The target was deoxyuridine 5'-triphosphate nucleotidohydrolase from a Thermoprotei archaeon.

Target sequence: MILSKQEILEMIKSEPPLVKDFIDLEIQLQPAGIDLTLRQVFNIKDKGQLDFTNDERIIPKREKLTFNSQGWVFLPPGEYLVQYNEIIQLPLNIAALGKPRSSLLRMGATVFSAVWDPGYKGRGFGLLVVFNKHGISLKKNSRILQLSFLKLSTKAREGYKGLYLGEGLLQR

Starting minibinder sequence: GRREALREFFRMMAKHGDAPFVKQMEIALEQYESDPEKLKIAKSFVDANYPDNPELQEFIKKFKV

A model of the two together, with the target as the first chain:
Amino acid sequence: MILSKQEILEMIKSEPPLVKDFIDLEIQLQPAGIDLTLRQVFNIKDKGQLDFTNDERIIPKREKLTFNSQGWVFLPPGEYLVQYNEIIQLPLNIAALGKPRSSLLRMGATVFSAVWDPGYKGRGFGLLVVFNKHGISLKKNSRILQLSFLKLSTKAREGYKGLYLGEGLLQR
Amino acid sequence: GRREALREFFRMMAKHGDAPFVKQMEIALEQYESDPEKLKIAKSFVDANYPDNPELQEFIKKFKV
């Protein structure tokens, strides 16, 4: 069952809040989700590798891109990591899924999101892919992902304990 | 030529306090094949994304793309 706008708002007002560090809920809240906003963009540097146990996993280094003095970045065709402003705090009975905003799709780009596991806490990341041969420009704080929240039919016994737990919480 | 126009474009942008961003954009444009294409993209970016900079807005008017 996907949380409605009212259910999301109620959980934002509860403790711990479902979402923190949003900019403007009136704009960001949608009938069945909340729009997440662009905090940072990165180039992906170096090789990555992945195995079954994660014992041999190598996550590539990343290089932060700079916004201009007006808050814009130019992104030619390619792949980029993006980090969202919003801190997401999922209880053990809620997972989340993200989809790109249609505006991004209409300009020839997308953002891919993994499943957001129950118990996750942090500022999430997505994979932005620009297919438009002319490139796109994104402004700092633009709304690029809509996040929907799903209630689990049974509560998870353990929450997310992966590498990314707490990511983005100590950054300014 | 067009290459010299691009260099002048980036010098002018850097003059307005955005030198790290300008270097980043110059590198980003290297994936495009031709200097006219690069200049068109650079001009369009300034036009749309520096709306409150009258010196840059006036500067880009002199470039044919």

All structures and effects described here were predicted by a model, and none was checked in the laboratory.

The first design carried Q31Y, in the binder's second helix, where the glutamine lay against the target's P76. Predicted binding was greatly reduced. The model could not place the variant reliably, which left the cause unexplained, and the starting design remained the parent sequence.

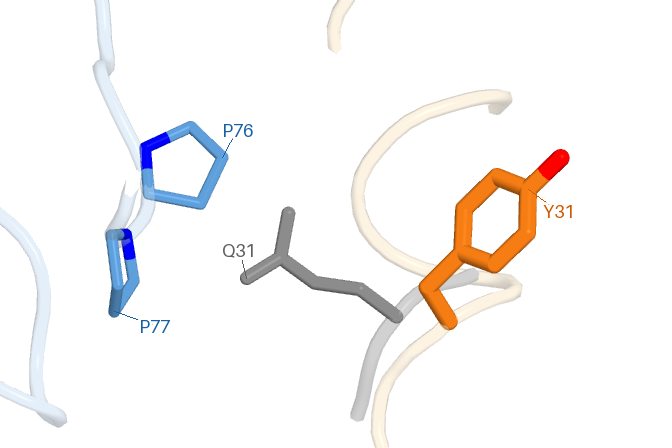
Q31Y overlaid on the parent's pose near target P76 and P77, with the old side chain gray, the new one orange and target residues blue. Dashes in these pictures mark polar contacts in a single prediction; a bond that most other predictions lack is treated as absent in the text.

Next came A48V and N49G in the third helix, with P51K and D52N in the following loop. Of the old residues, only N49 engaged the target steadily, touching W72 and hydrogen bonding to S137 and, through its own backbone, to N68. This design came out far ahead in the prediction and became the parent sequence. V48 now rested on the target's W72, G49 kept the bond to N68, and the backbones of K51 and N52 bonded to the target's Q70. Covering tryptophan with a nonpolar group and anchoring the loop may both have helped, but their shares could not be separated.

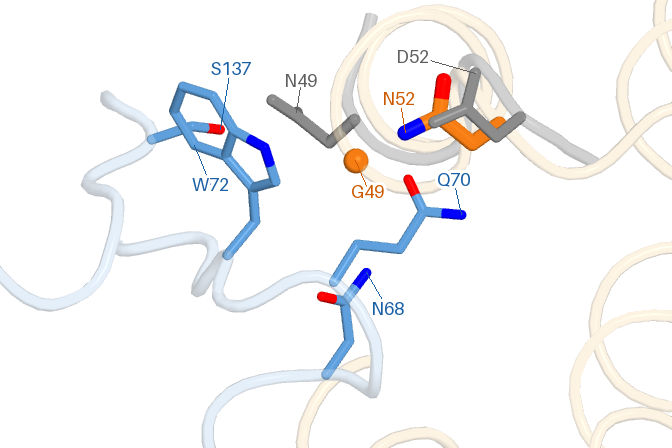
N49G and D52N with target N68, Q70, W72 and S137.

Q31Y was then combined with V48I and Y50F. On the target, Q31 touched P76 and bonded to the backbone of P77, V48 covered W72, and Y50 met N68. The combination fell far behind in the prediction and was dropped. With no dependable model of the complex, no single mutation could be blamed.

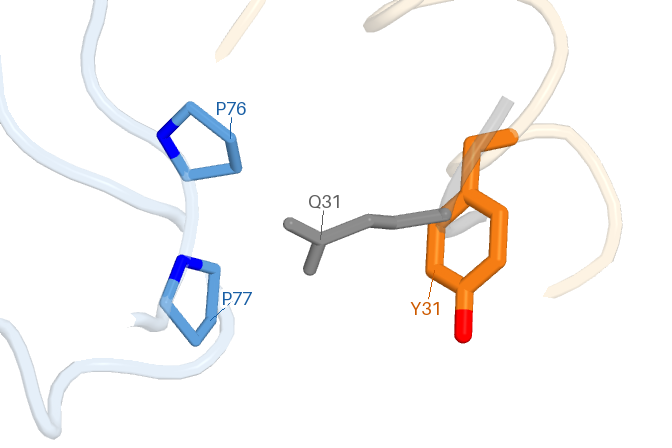
Q31Y superimposed on the parent's pose beside target P76 and P77.

F9L changed a first-helix residue with no lasting target contact. Predicted binding improved, and the mutation was kept. The leucine also stayed off the target, but binder D18 regained a contact with target S69, and binder F45 met target S137. The effect was presumably indirect, perhaps through the way the helices settled together.

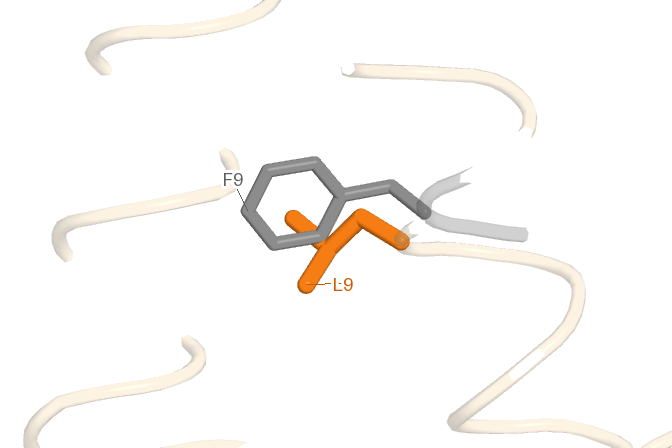
F9L, with no target residue near enough to draw.

On this parent sequence, Q31Y was tried again, replacing a glutamine that touched the target's P76. The design came out ahead in the prediction and was carried forward. Y31 lay across target P76 and P77. Binder Y32 left P76 and bonded to the backbone of target H134, which binder I41 now also touched. Aromatic rings sit well on prolines, but given the earlier losses, any such benefit apparently depended on the rest of the binder.

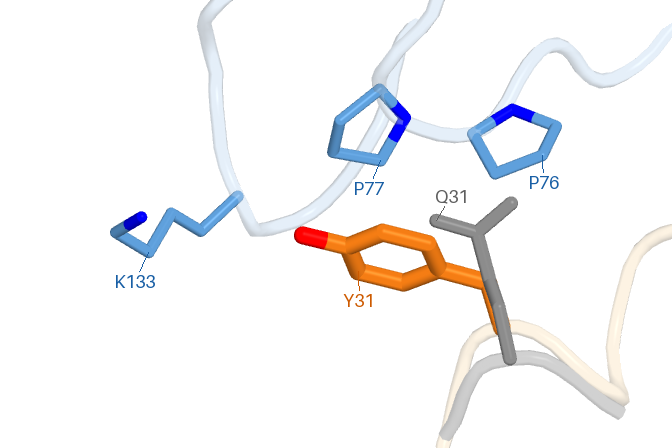
Q31Y with target P76, P77 and K133.

The following design combined Q24N, M25Y, A28G and I41A. Q24 had touched target L65 and T66, bonding to the latter's backbone; M25 and I41 met target F74, I41 also reached H134, and A28 met P76. Predicted binding dropped sharply, and the parent sequence stayed. No trustworthy arrangement emerged. Shortened side chains may have left gaps, and glycine may have loosened the helix.

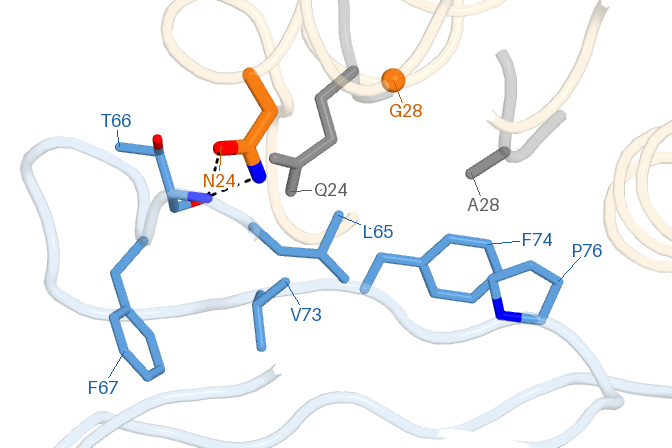
Q24N and A28G with target L65, T66, F67, F74 and P76.

E8A and R11A, at first-helix positions without steady target contacts, accompanied Y32F. This loop tyrosine lay on the target's F74 and bonded to the backbones of K133 and H134. The prediction put the design far behind, and it was discarded. Its placement was uncertain, but phenylalanine lacks the hydroxyl that probably made those bonds. Removing two charges from the helix could also have mattered.

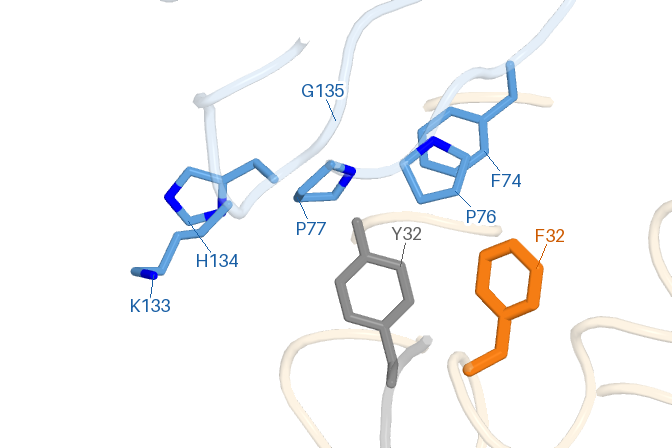
Y32F laid over the parent's pose near target F74, K133 and H134.

F21D, M25Q, V48S and N52S came together. On the target, F21 had touched F67 and N68, M25 had met F74, V48 had covered W72, and the backbone of N52 had bonded to Q70. Predicted binding was much reduced, so none was retained. The model found no convincing complex, plausibly because polar groups had replaced nonpolar ones facing aromatic rings.

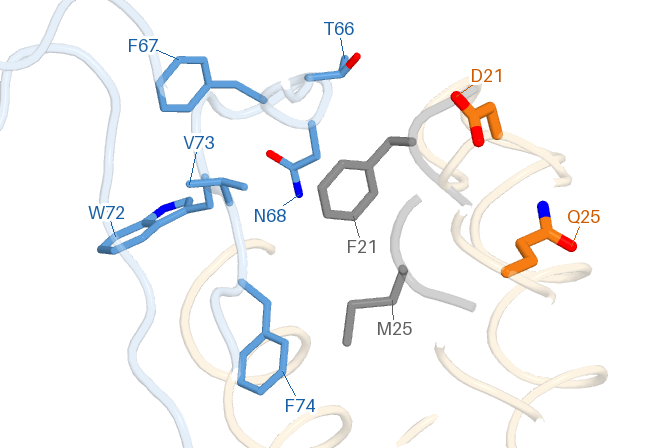
F21D and M25Q overlaid on the parent's pose near target F67, N68 and F74.

F45L altered a third-helix residue that spanned the target's strand residues W72, V73, F74 and S137. It came out far behind in the prediction and was not kept. Leucine reached only F74, and binder M25 and I41 lost their contacts with target F74 and H134, respectively. The broad phenylalanine ring seemed to cover this surface in a way the smaller, branched side chain could not.

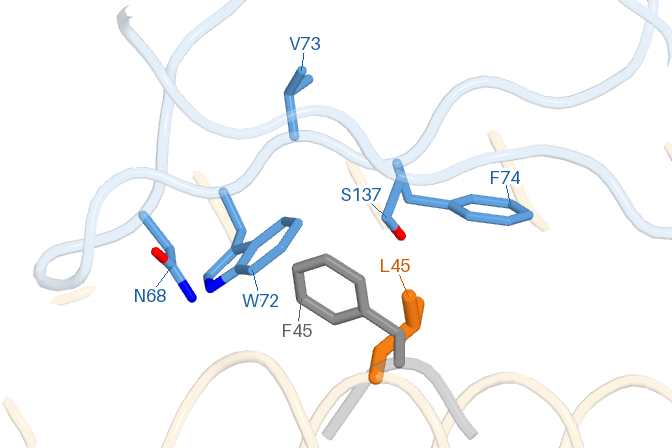
F45L with target W72, V73, F74 and S137.

Another design joined A28P, Y31H, Y32H and F45M. A28 and Y31 had faced the target's prolines, Y32 its F74, K133 and H134, and F45 its strands. A large reduction in predicted binding left the parent sequence in place. The binding mode was unresolved. Proline may have distorted the second helix, while three aromatic contacts were altered at once.

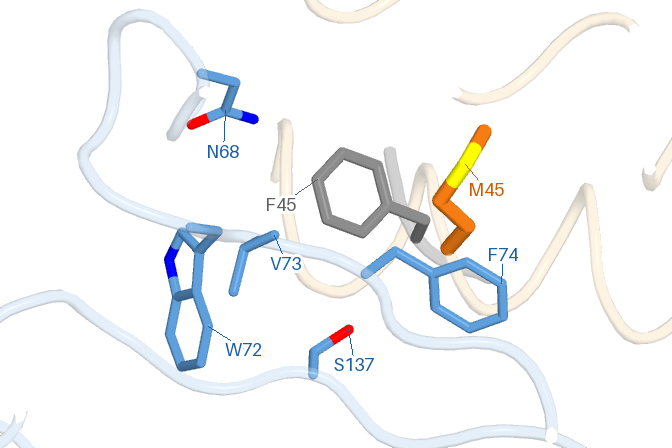
F45M with target W72, V73, F74 and S137.

D18N, Y32V and V48I followed. D18 had touched target N68 and S69, bonding to both the side chain and backbone of S69; Y32 bridged target F74 and the K133 loop, and V48 met W72. This set also landed far behind in the prediction and was abandoned. No reliable structure resulted, though valine could hardly match tyrosine's reach, and neutral asparagine may accept hydrogen bonds less strongly than aspartate.

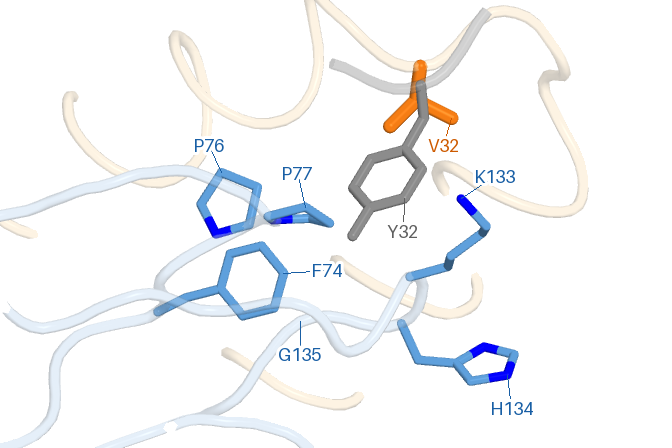
Y32V superimposed on the parent's pose near target F74, K133 and H134.

K51R exchanged a loop residue whose backbone bonded to the target's Q70. Predicted binding was essentially unchanged, and lysine stayed. Arginine made the same bond, as might be expected when the charge is conserved and the contact uses the main chain.

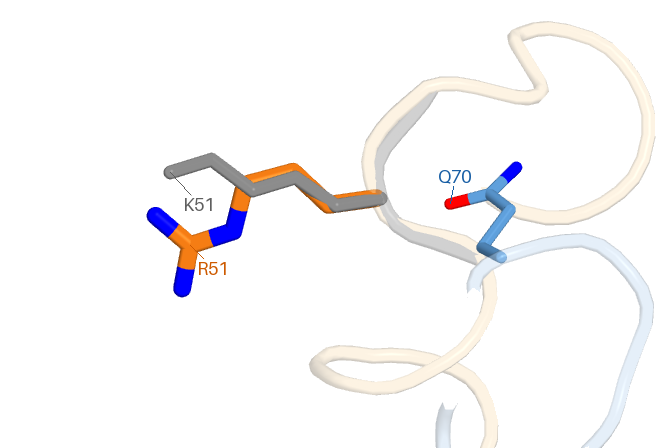
K51R with target Q70.

V48P replaced the third-helix valine resting on the target's W72. Predicted binding fell steeply, and valine was retained. The model could not settle on a complex. Proline lacks a backbone hydrogen bond donor and may have disrupted the end of this helix.

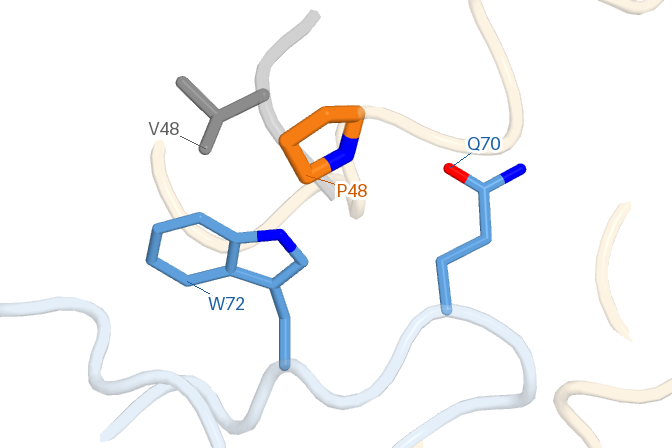
V48P laid over the parent's pose near target Q70 and W72.

N53Q lengthened a loop residue that only grazed the target's Q70. The design finished about level in the prediction and was not adopted. Glutamine made equally little contact, suggesting that the extra length found nothing useful.

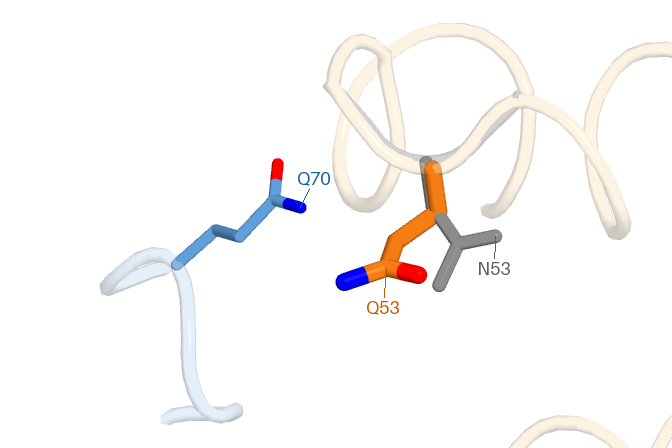
N53Q with target Q70.

D18S, A28T, I41W and V48A were introduced together. On the target, the old residues had engaged N68 and S69, P76, F74 and H134, and W72, respectively. The result trailed far behind in the prediction and was set aside. No secure placement was found. Tryptophan may have crowded its site, while serine and alanine may have been too short for theirs.

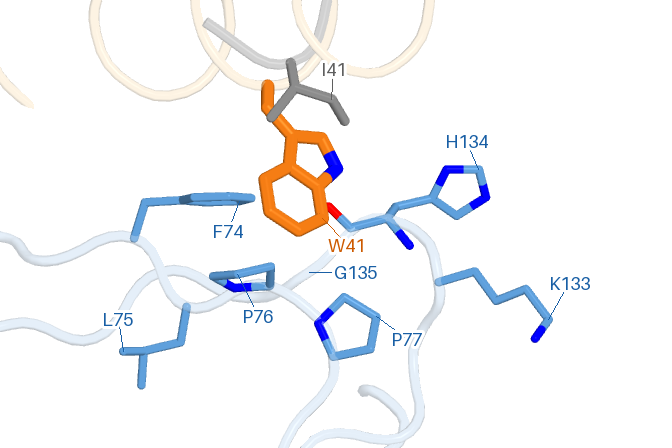
I41W overlaid on the parent's pose near target F74, P76, K133 and H134.

N52L changed a loop residue that bonded to the target's Q70 through its backbone. Predicted binding was greatly reduced, so asparagine remained. The complex was poorly defined, and a backbone contact alone did not explain the loss. Possibly the loop needed a polar side chain to hold its shape.

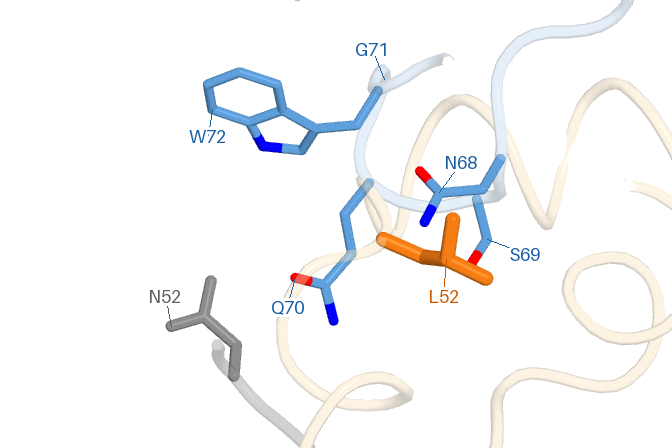
N52L superimposed on the parent's pose near target N68, S69, Q70 and W72.

R2Y, P20K and N53D came next. R2 and P20, in the first and second helices, had no persistent target contacts, and N53 brushed the target's Q70. Predicted binding improved, making this the parent sequence. Y2 stayed off the target, D53 still brushed Q70, and K20 skimmed target T66, against which binder F21 now also rested. Removing proline might have steadied the helix, but no mutation was isolated.

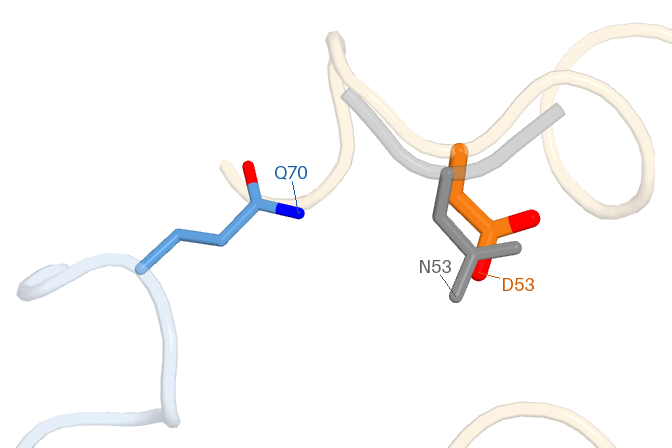
N53D with target Q70.

D18S, L29I, Y32I and V48L were then combined. D18 had bonded to target S69, L29 had grazed target F74, Y32 had bridged F74 and the K133 loop, and V48 had covered W72. The design came out far behind in the prediction and was dropped. It could not be positioned with confidence; losing the aspartate and tyrosine hydrogen bonds was one plausible cause.

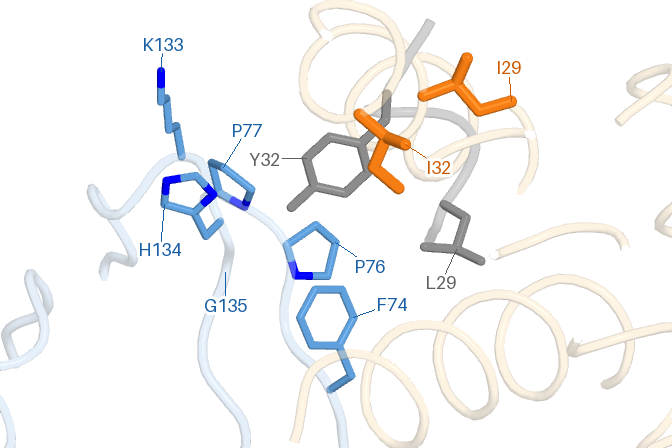
Y32I and L29I with target F74, P76, K133 and H134.

I60A shortened a fourth-helix residue that made no steady target contact. Predicted binding stayed about the same, and the parent sequence was kept. Alanine made none either. Small gains at target W72 and Q70 may have offset the lost contact between binder F21 and target F67.

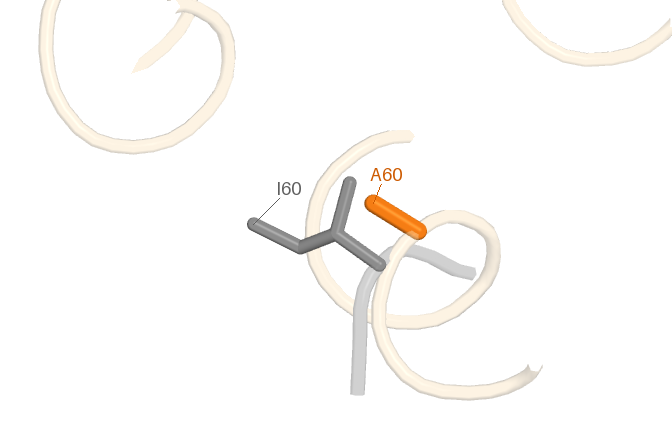
I60A, with no target residue within drawing range.

The best design overall carried R2Y, F9L, P20K, Q31Y, A48V, N49G, P51K, D52N and N53D. It came out far ahead of the start in the prediction, with a confidently modelled interface.

Final sequence: GYREALRELFRMMAKHGDAKFVKQMEIALEYYESDPEKLKIAKSFVDVGYKNDPELQEFIKKFKV

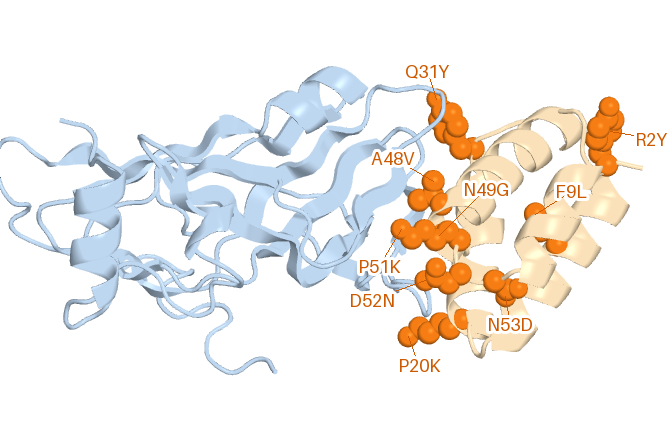
The final complex, with the target pale blue, the binder pale orange and side chains differing from the start as orange spheres.

The predictions favored nonpolar cover for the target's W72 and F74: an aromatic ring at binder position 45, valine at 48, and M25 and I41 alongside. The target's P76 and P77 suited a small A28 and, in the later background, tyrosine at 31. At the edges, binder D18 bonded to target S69, Q24 to T66, Y32 to the K133 and H134 backbone, and G49 to N68, while binder F21 and Y50 rested against target N68. Many of these preferences remained tentative because the positions changed only in groups.

The clearest things to avoid were leucine at 45 or 52 and proline at 48, each of which sharply reduced predicted binding alone. Every design that replaced binder D18 or Y32 also fell far behind, always with other mutations present. The predictions tolerated conservative changes at binder positions 51 and 53, and alanine at 60.